# Designing a nanobody against a *Pseudomonas* TetR family protein

Our target is a TetR family transcriptional regulator C-terminal domain-containing protein from *Pseudomonas*.

Target sequence, possibly a single domain: MAVVAQRYTHRFREELLSIEGQHAKAPDRLTAYAALFERTFAKDRRLCVCGMLGAESDSLPDAVVSEVERFFKVNLDWLTLVVADGQRAALITSNSTPEALAEAFLCALEGSMMVGRGMRSSRGPAEVGNTFLSTVLT

Starting nanobody, numbered sequentially rather than by an antibody scheme: QVQLVESGGGLVQPGGSLRLSCVDSRSTISKSMNNWYRQAPGKERELVAALFIDGLTLYADSVKGRFTISRDNAKNTVYLQMRDLKPEDTAVYYCNLKLSDSSISDPWGQGTQVTVSS

Backbone model:
């Protein structure tokens, strides 16, 4: 389980840099992140492994908990930087802190898979994430 | 308000080495994501190296194994150590500092010229 979380963290670091290289503006970077999330986890209606392990963290070995925490921190740090850029550029209209908005966005992507699986919906993180973004983008 | 200064560029022979420095007198480098970019004449700016907030590094394929990004928190400085330099590494090198505080601007410095003569 810890090795699986480490592999996702490594993959996402590379994908985050790829998104930065392909998109200059925060809205495009956030949209690309939602698409990354979908092609990584929602294919065949899979759940995010780190989201599932996080929900059970009280009963897991410290090594697993630490790797899950690292995955979320890497992603939240990067998303916070993107949101901060978007707010500075007046492309994001929310008055929330960049940290809070980034966390809300990631939670929407994670929750979309849990809710979608429970409802047997074909909607995934890309569609739900874009709905979230439409409420905060100019 | 932000004073980001790149230095350490110059003229070097192929196979040589240089160390670029990036100093931000205003902020704490350890709380930012630090990237080095380069732009050759007539080409687009490209990412060379990234240093994540947690200290992990990634590199462009063209420089992997030859360049090393690092930081010294005590000196509030980010470095790009360049080894085995090639003529195609000739470019203006820019340090970019990404901050989580939306009220602070993220300016680019003027860059530092690296020239590798063949």
């Amino acid at each position: 389980m810890a090795v699986v979380a480490q592999r996702y963290t490594h993959r996402f670091r590379e994908e985050l840099l790829s998104i930065e290289g392909q998109h200059a503006k925060a809205p495009d970077r956030l949209t690309a992140y939602a698409a990354l999330f979908e092609r990584t986890f929602a294919k065949d209606r899979r759940l995010c492994v780190c989201g599932m392990l996080g929900a059970e963290s009280d009963s897991l070995p410290d090594a697993v908990v630490s790797e899950v925490e690292r995955f979320f921190k890497v992603n939240l740090d990067w998303l916070t930087l993107v949101v901060a850029d978007g707010q500075r550029a007046a492309l994001i209209t929310s008055n929330s802190t960049p940290e809070a908005l980034a966390e809300a966005f990631l939670c929407a992507l994670e929750g979309s898979m849990m809710v979608g699986r429970g409802m047997r919906s074909s909607r995934g993180p890309a569609e739900v994430g874009n709905t979230f973004l439409s409420t905060v983008l100019t | 308000q932000v004073q980001l200064v790149e230095s350490g560029g110059g003229l070097v022979q192929p196979g040589g080495s240089l160390r670029l420095s990036c100093v931000d007198s205003r902020s704490t480098i350890s709380k930012s994501m630090n990237n080095w970019y380069r732009q050759a004449p007539g080409k687009e700016r490209e990412l060379v190296a990234a240093l994540f907030i947690d200290g992990l590094t990634l590199y462009a394929d063209s420089v992997k194994g030859r360049f090393t990004i690092s930081r010294d928190n005590a000196k509030n400085t980010v470095y790009l150590q360049m080894r085995d330099l090639k003529p195609e590494d000739t470019a203006v090198y820019y340090c970019n500092l990404k901050l989580s505080d939306s009220s602070i601007s993220d300016p680019w410095g003027q860059g530092t010229q690296v020239t590798v003569s063949s």

Every structure and every change in binding here comes from prediction, not measurement.

## Across the three binding loops

We begin with two mutations in the nanobody: methionine 33 to tryptophan in CDR1, and phenylalanine 52 to tyrosine in CDR2. The result is a predicted loss. Both add bulk, but neither the starting design nor this variant can be placed reliably on the target, so we cannot point to a clash. The starting design remains the running best.

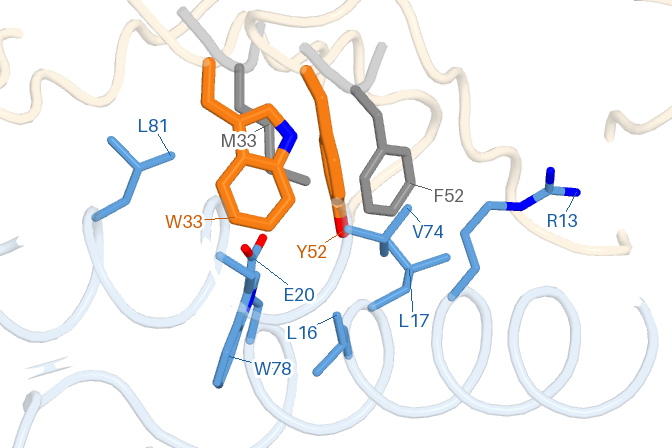
Methionine 33 to tryptophan and phenylalanine 52 to tyrosine near the target's Arg13, Leu17, Glu20 and Leu81, with old side chains gray, new ones orange and target residues blue. In every panel, a dashed line is a polar contact in that particular model; a bond that most other predictions lack is treated as absent in the text.

Round two combines asparagine 35 to arginine in CDR1 with serine 102 to phenylalanine and isoleucine 104 to arginine in CDR3. The predicted effect is negative. Two positive charges and an aromatic ring arrive together, and without a trustworthy pose we cannot separate their effects.

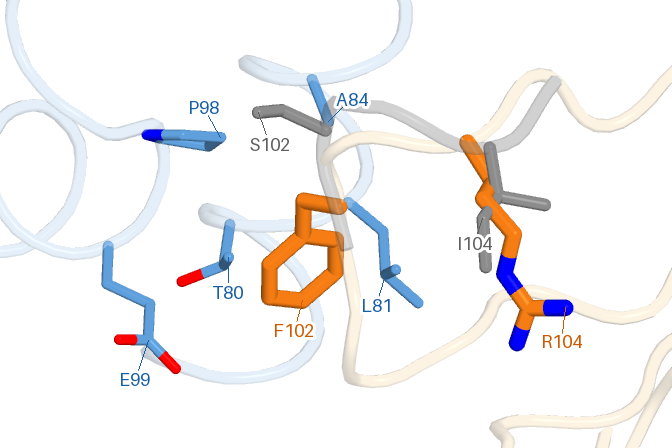
Serine 102 to phenylalanine and isoleucine 104 to arginine beside the target's Leu81, Ala84 and Pro98, with the old binder laid onto the new pose.

Next comes serine 100 to histidine, in CDR3. This is expected to be a weaker binder. A small hydroxyl side chain gives way to a polar ring, though what that ring meets on the target is uncertain.

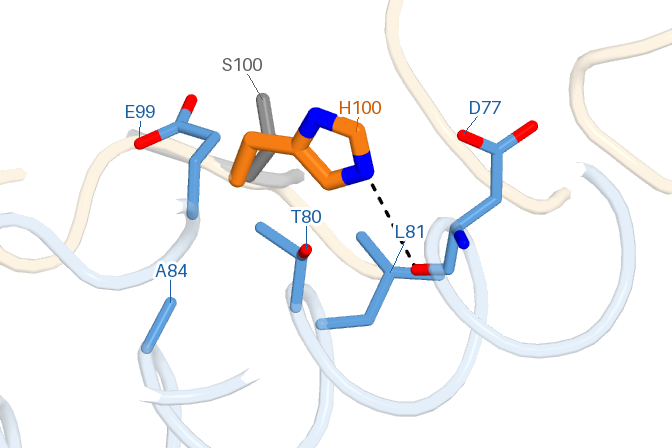
Serine 100 to histidine, shown with the target's Asp77, Thr80 and Leu81.

Round four pairs aspartate 54 to glycine in CDR2 with isoleucine 104 to threonine in CDR3, for a predicted loss. One removes a charge and frees the backbone, while the other trims a hydrophobic side chain. Either could be responsible.

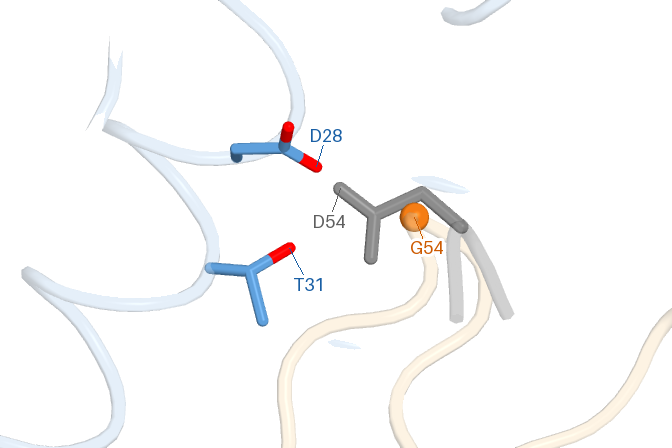
Aspartate 54 to glycine near the target's Asp28 and Thr31, with the old binder superimposed on the new pose.

Now take leucine 99 to phenylalanine, also in CDR3. The predicted effect is negative. The position stays hydrophobic, so size or shape may be what matters, but we have no dependable contacts to check that against. We still hold the starting design.

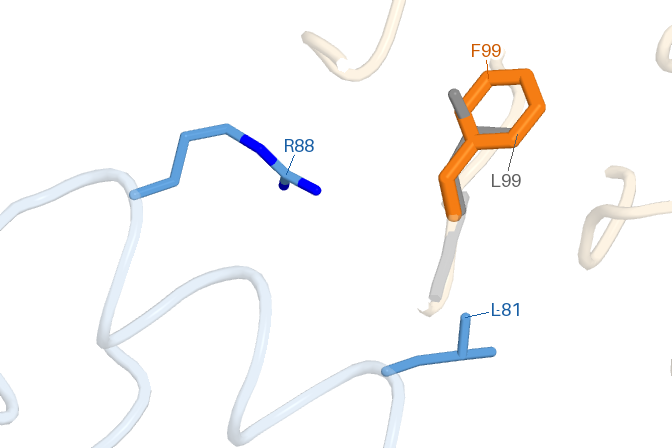
Leucine 99 to phenylalanine alongside the target's Leu81 and Arg88.

## The CDR2 loop

Round six changes phenylalanine 52 to glutamine, and the variant is expected to be a weaker binder. Because this mutation stands alone, we can infer that a flexible amide is a poor substitute for the hydrophobic ring, even with the binding mode unresolved.

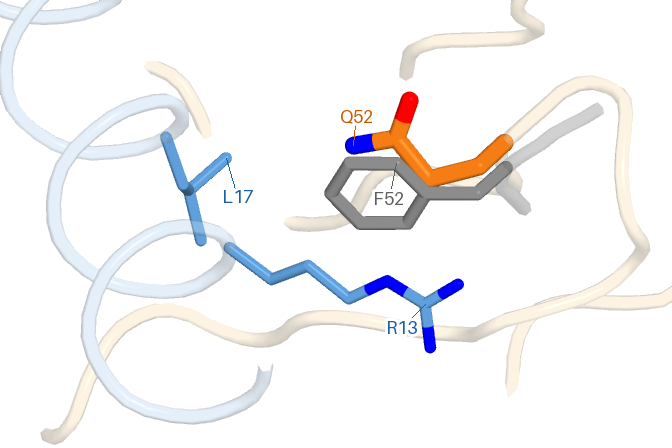
Phenylalanine 52 to glutamine, with the target's Arg13 and Leu17.

What about isoleucine 53 to valine together with leucine 58 to isoleucine? The pair gives a predicted loss. These are conservative mutations, one removing a carbon and the other moving a branch, and the models are too uncertain to say which matters.

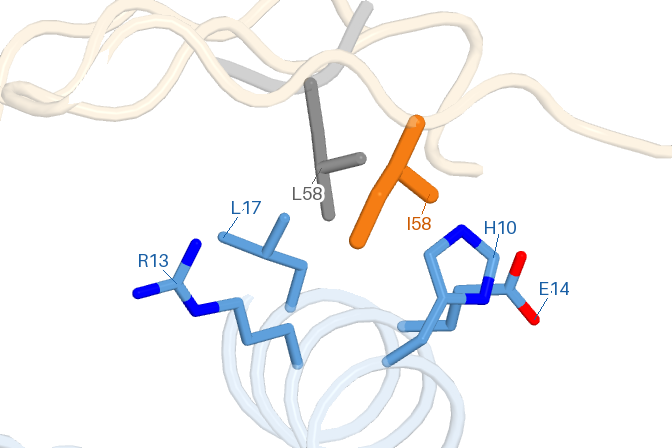
Leucine 58 to isoleucine near the target's His10, Arg13, Glu14 and Leu17.

For phenylalanine 52 to histidine with aspartate 54 to isoleucine, the predicted effect is negative. Position 52 keeps a ring but becomes more polar, and position 54 gives up its charge. Both positions have appeared in earlier losses, but this round cannot divide the cost between them.

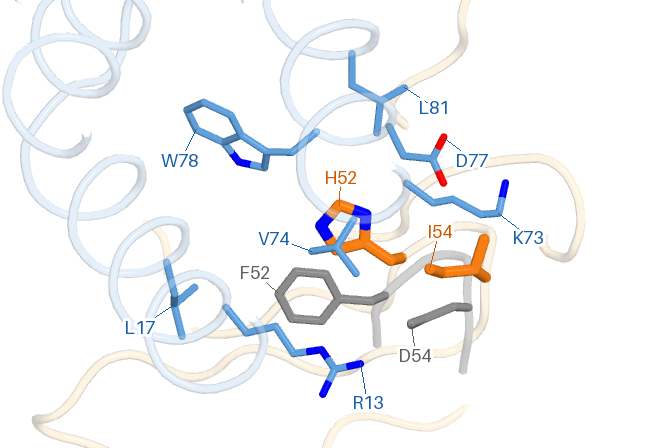
Phenylalanine 52 to histidine and aspartate 54 to isoleucine, with the target's Arg13, Leu17, Val74 and Asp77.

Round nine, leucine 58 to lysine, brings a predicted loss. A long, charged side chain replaces a hydrophobic one, and no settled pose tells us why that is unfavorable. None of these mutations is carried forward.

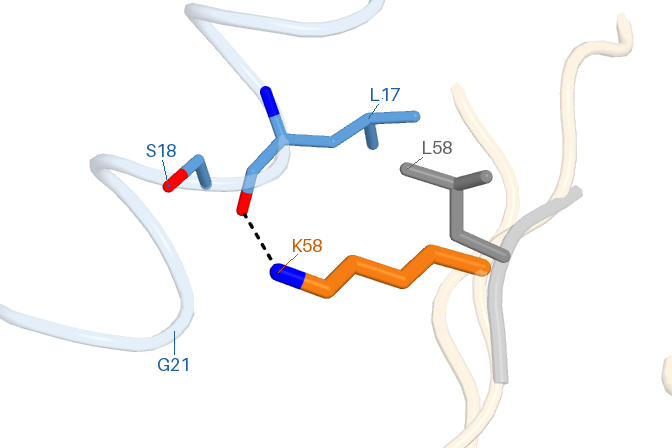
Leucine 58 to lysine by the target's Leu17, Ser18 and Gly21, with the old binder overlaid on the new pose.

## CDR3 and CDR1

We return to CDR3 with serine 100 to glycine. This is expected to be a weaker binder. So neither histidine's ring nor removing the side chain improves on serine, for reasons the structures leave open.

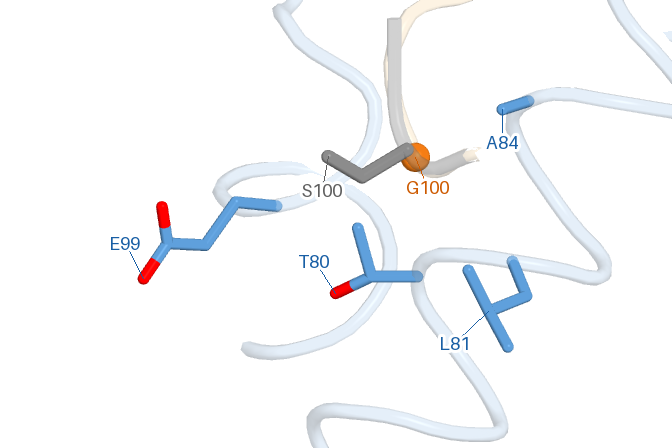
Serine 100 to glycine, shown with the target's Thr80, Leu81, Ala84 and Glu99.

In round eleven we have methionine 33 to tyrosine, a predicted loss. Along with the earlier tryptophan variant, it suggests that a large, rigid ring fits poorly at this CDR1 position, although only the tyrosine is tested alone and neither has a reliable pose.

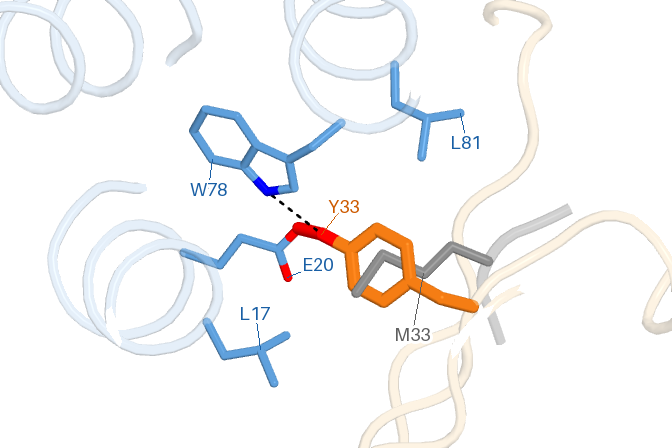
Methionine 33 to tyrosine among the target's Leu17, Glu20, Trp78 and Leu81.

Then methionine 33 to arginine comes with aspartate 106 to tyrosine in CDR3. The predicted effect is roughly neutral. Both mutations might be tolerated, or one might offset the other, and the placement is still too doubtful to tell. The running best stays as it is.

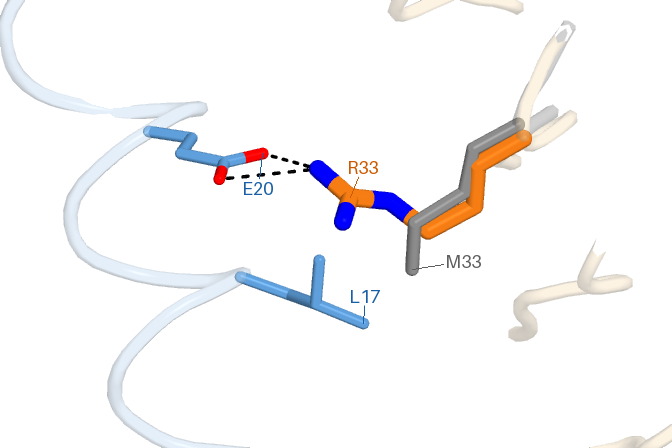
Methionine 33 to arginine near the target's Leu17 and Glu20, with the old binder laid onto the new pose.

## CDR2 and its surroundings

Round thirteen joins aspartate 54 to histidine in CDR2 with serine 105 to arginine in CDR3, giving a predicted loss. There are no firm contacts to explain it. Every variant lacking Asp54 has fared worse, but always with a second mutation present.

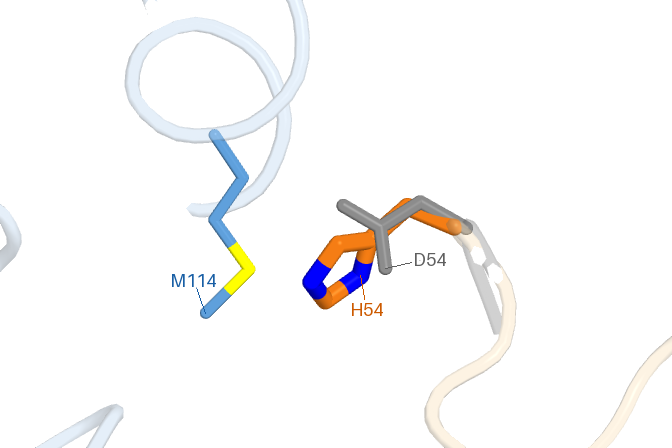
Aspartate 54 to histidine and the target's Met114, with the old binder superimposed on the new pose.

With phenylalanine 52 to threonine, the predicted effect is negative. The pose remains uncertain, but tyrosine, glutamine, histidine and threonine are all more polar than phenylalanine. A plausible reading is that this position needs a nonpolar surface.

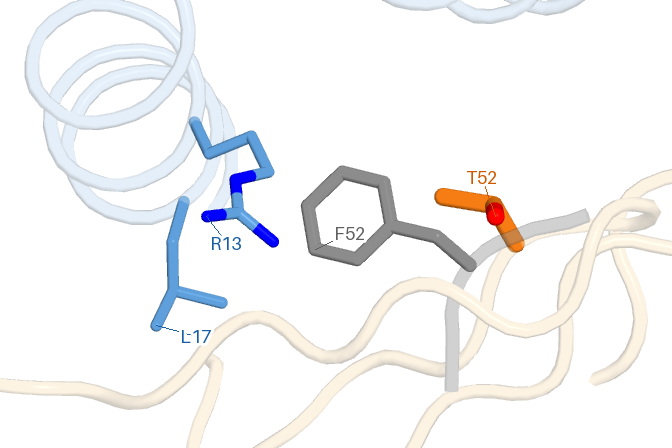
Phenylalanine 52 to threonine beside the target's Arg13 and Leu17.

Round fifteen is leucine 56 to isoleucine, in CDR2. Here we get a predicted gain. We can now read contacts from the model, and Ile56 rests against the target's Arg13, a helix residue whose long side chain offers a hydrocarbon stretch as well as a charge.

Isoleucine has the same atoms as leucine but branches closer to the backbone, which may improve the fit or steady the loop. That is an inference, since we have no reliable Leu56 contacts to compare. The Ile56 design becomes the running best.

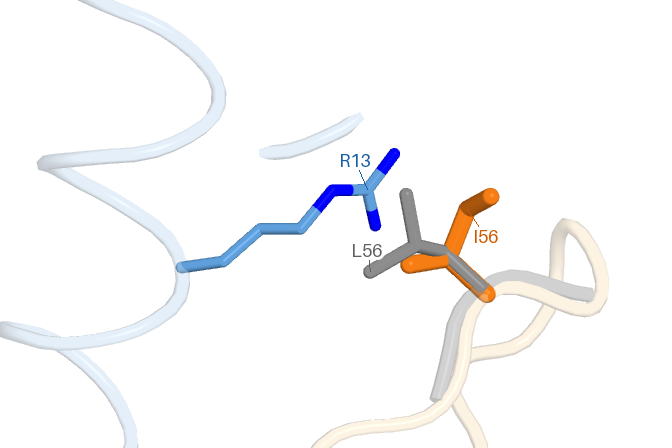
Leucine 56 to isoleucine next to the target's Arg13.

## Facing the target's helices

On that background, round sixteen makes two mutations: methionine 33 to glutamine in CDR1, and serine 102 to proline in CDR3. This is expected to be a stronger binder.

Before the mutation, the nanobody's Met33 lies against the target's Leu17 and Leu81. Gln33 keeps Leu81, gives up Leu17 and forms a hydrogen bond to the target's Glu20. Glutamine is about as long as methionine, with an amide tip that can donate to a carboxylate. A slender, flexible side chain may suit this spot, which would fit both the aromatic losses and the neutral result for the arginine pair.

In CDR3, Ser102 touches the target's Ala84 and Gln87 and hydrogen-bonds to the latter. Pro102 lets go of Gln87 and sits against the target's Ala84 and Pro98, a nonpolar patch suited to its compact ring. Proline may also stiffen the loop. Elsewhere, the nanobody's Lys98 gains contact with the target's Glu20. We cannot credit either mutation alone, and both go forward.

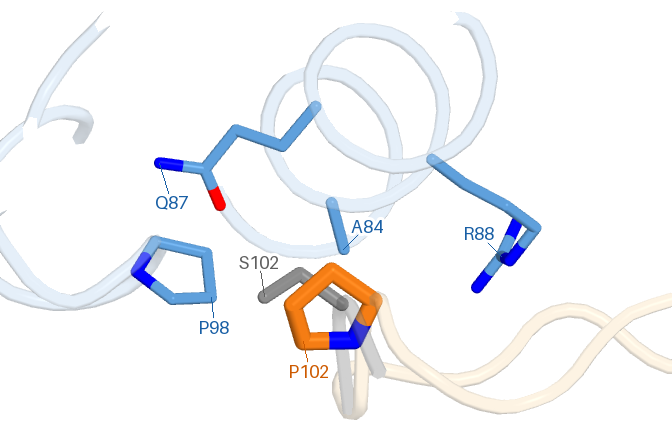
Serine 102 to proline, with the target's Ala84, Gln87, Arg88 and Pro98.

Next is serine 100 to lysine, in CDR3, and the predicted effect is positive. Ser100 only grazes the target's Thr80, Leu81, Ala84, Pro98 and Glu99. Lys100 lays its chain along the target's Asp77, Thr80 and Leu81 and makes a salt bridge with Asp77.

The likely advantage is reach combined with charge. Glycine has neither, and histidine is shorter and mostly uncharged at neutral pH, though both were tried on the starting design. Lys100 joins the running best.

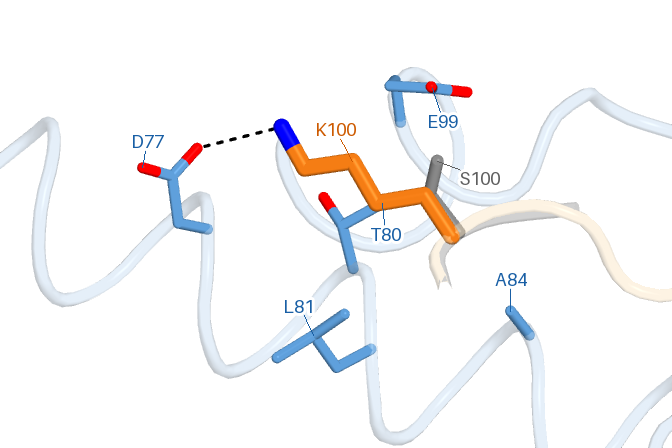
Serine 100 to lysine among the target's Asp77, Thr80, Leu81, Ala84 and Glu99.

Round eighteen combines threonine 57 to proline and leucine 58 to alanine in CDR2 with lysine 98 to arginine in CDR3. Together they give a predicted gain.

Neither Thr57 nor Pro57 makes steady contact with the target, so any effect there is probably through loop shape. Leu58 touches the target's Arg13, Glu14 and Leu17, whereas Ala58 keeps only Leu17. The smaller residue may allow room for a shift that isoleucine and lysine would not, but the contacts alone do not show a benefit.

The nanobody's Lys98 already touches the target's Glu20 and Leu81 and forms a salt bridge with Glu20. Arg98 retains all of this and adds a salt bridge to the target's Asp85, as its broad guanidinium group can engage two carboxylates. Both side chains sit near the like charge of the target's Arg29.

The surrounding contacts shift too. The nanobody's framework Leu47 picks up the target's Glu20 and Gly21, and its Phe52 trades the target's Leu17 for Leu16. Its Ala50 loses the target's Leu17, and its Lys100 loses Leu81. The added salt bridge is an appealing explanation for the gain, but no variant isolates it. All three mutations are kept.

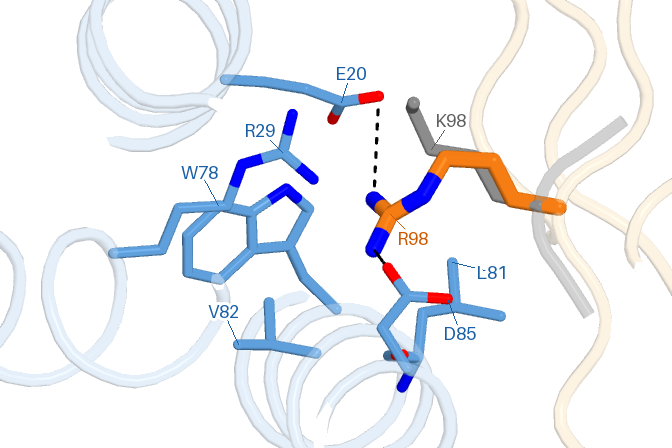
Lysine 98 to arginine, with the target's Glu20, Arg29, Leu81 and Asp85.

## The whole interface

The best design overall carries Gln33, Ile56, Pro57, Ala58, Arg98, Lys100 and Pro102. It is expected to be a far stronger binder than the start, and its interface is modelled with confidence.

Final sequence: QVQLVESGGGLVQPGGSLRLSCVDSRSTISKSQNNWYRQAPGKERELVAALFIDGIPAYADSVKGRFTISRDNAKNTVYLQMRDLKPEDTAVYYCNLRLKDPSISDPWGQGTQVTVSS

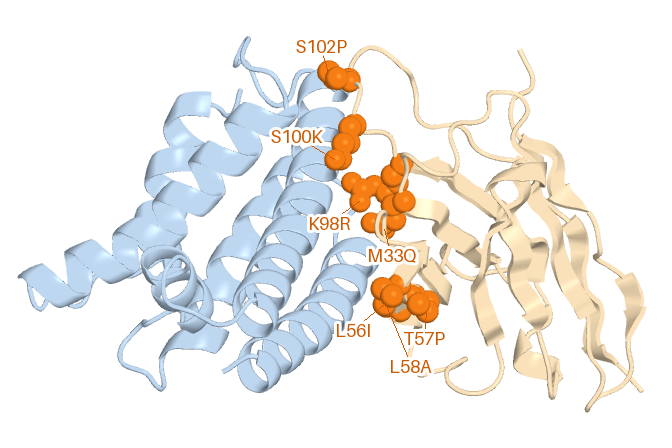
The final complex, with the target pale blue, the nanobody pale orange and side chains that differ from the start as orange spheres.

So what does this target want? The predictions favor nonpolar contact with its helices, accompanied by well-matched charges. Around the target's Arg13, Leu16 and Leu17, they favor the nanobody's aromatic Phe52 and branched Ile56, with Leu47 and a small Ala58 against Leu17. The nanobody's Ile53 meets the target's Asp77 and Leu81, and its compact Pro102 meets Ala84 and Pro98.

For the target's acidic residues, the predictions favor hydrogen-bond donors and long, positive side chains. The nanobody's Gln33 and Asn35 bond to Glu20, its Arg98 spans Glu20 and Asp85, its Lys100 reaches Asp77, and its framework Lys64 pairs with Glu14. The target's Arg13 and Arg88 take acidic partners, the nanobody's Asp54 and Asp106, although Asp106 also lies near the like charge of the target's Asp85. CDR3 further holds the target's Arg88 through backbone hydrogen bonds from Leu99, Asp101 and Ile104.

The single mutations argue against tyrosine at nanobody position 33, polar replacements at 52, lysine at 58, phenylalanine at 99, and glycine or histidine at 100. Those results all come from designs with uncertain poses. The clearest single-mutation support in the predictions is for isoleucine at 56, against the target's Arg13, and lysine at 100, reaching its Asp77.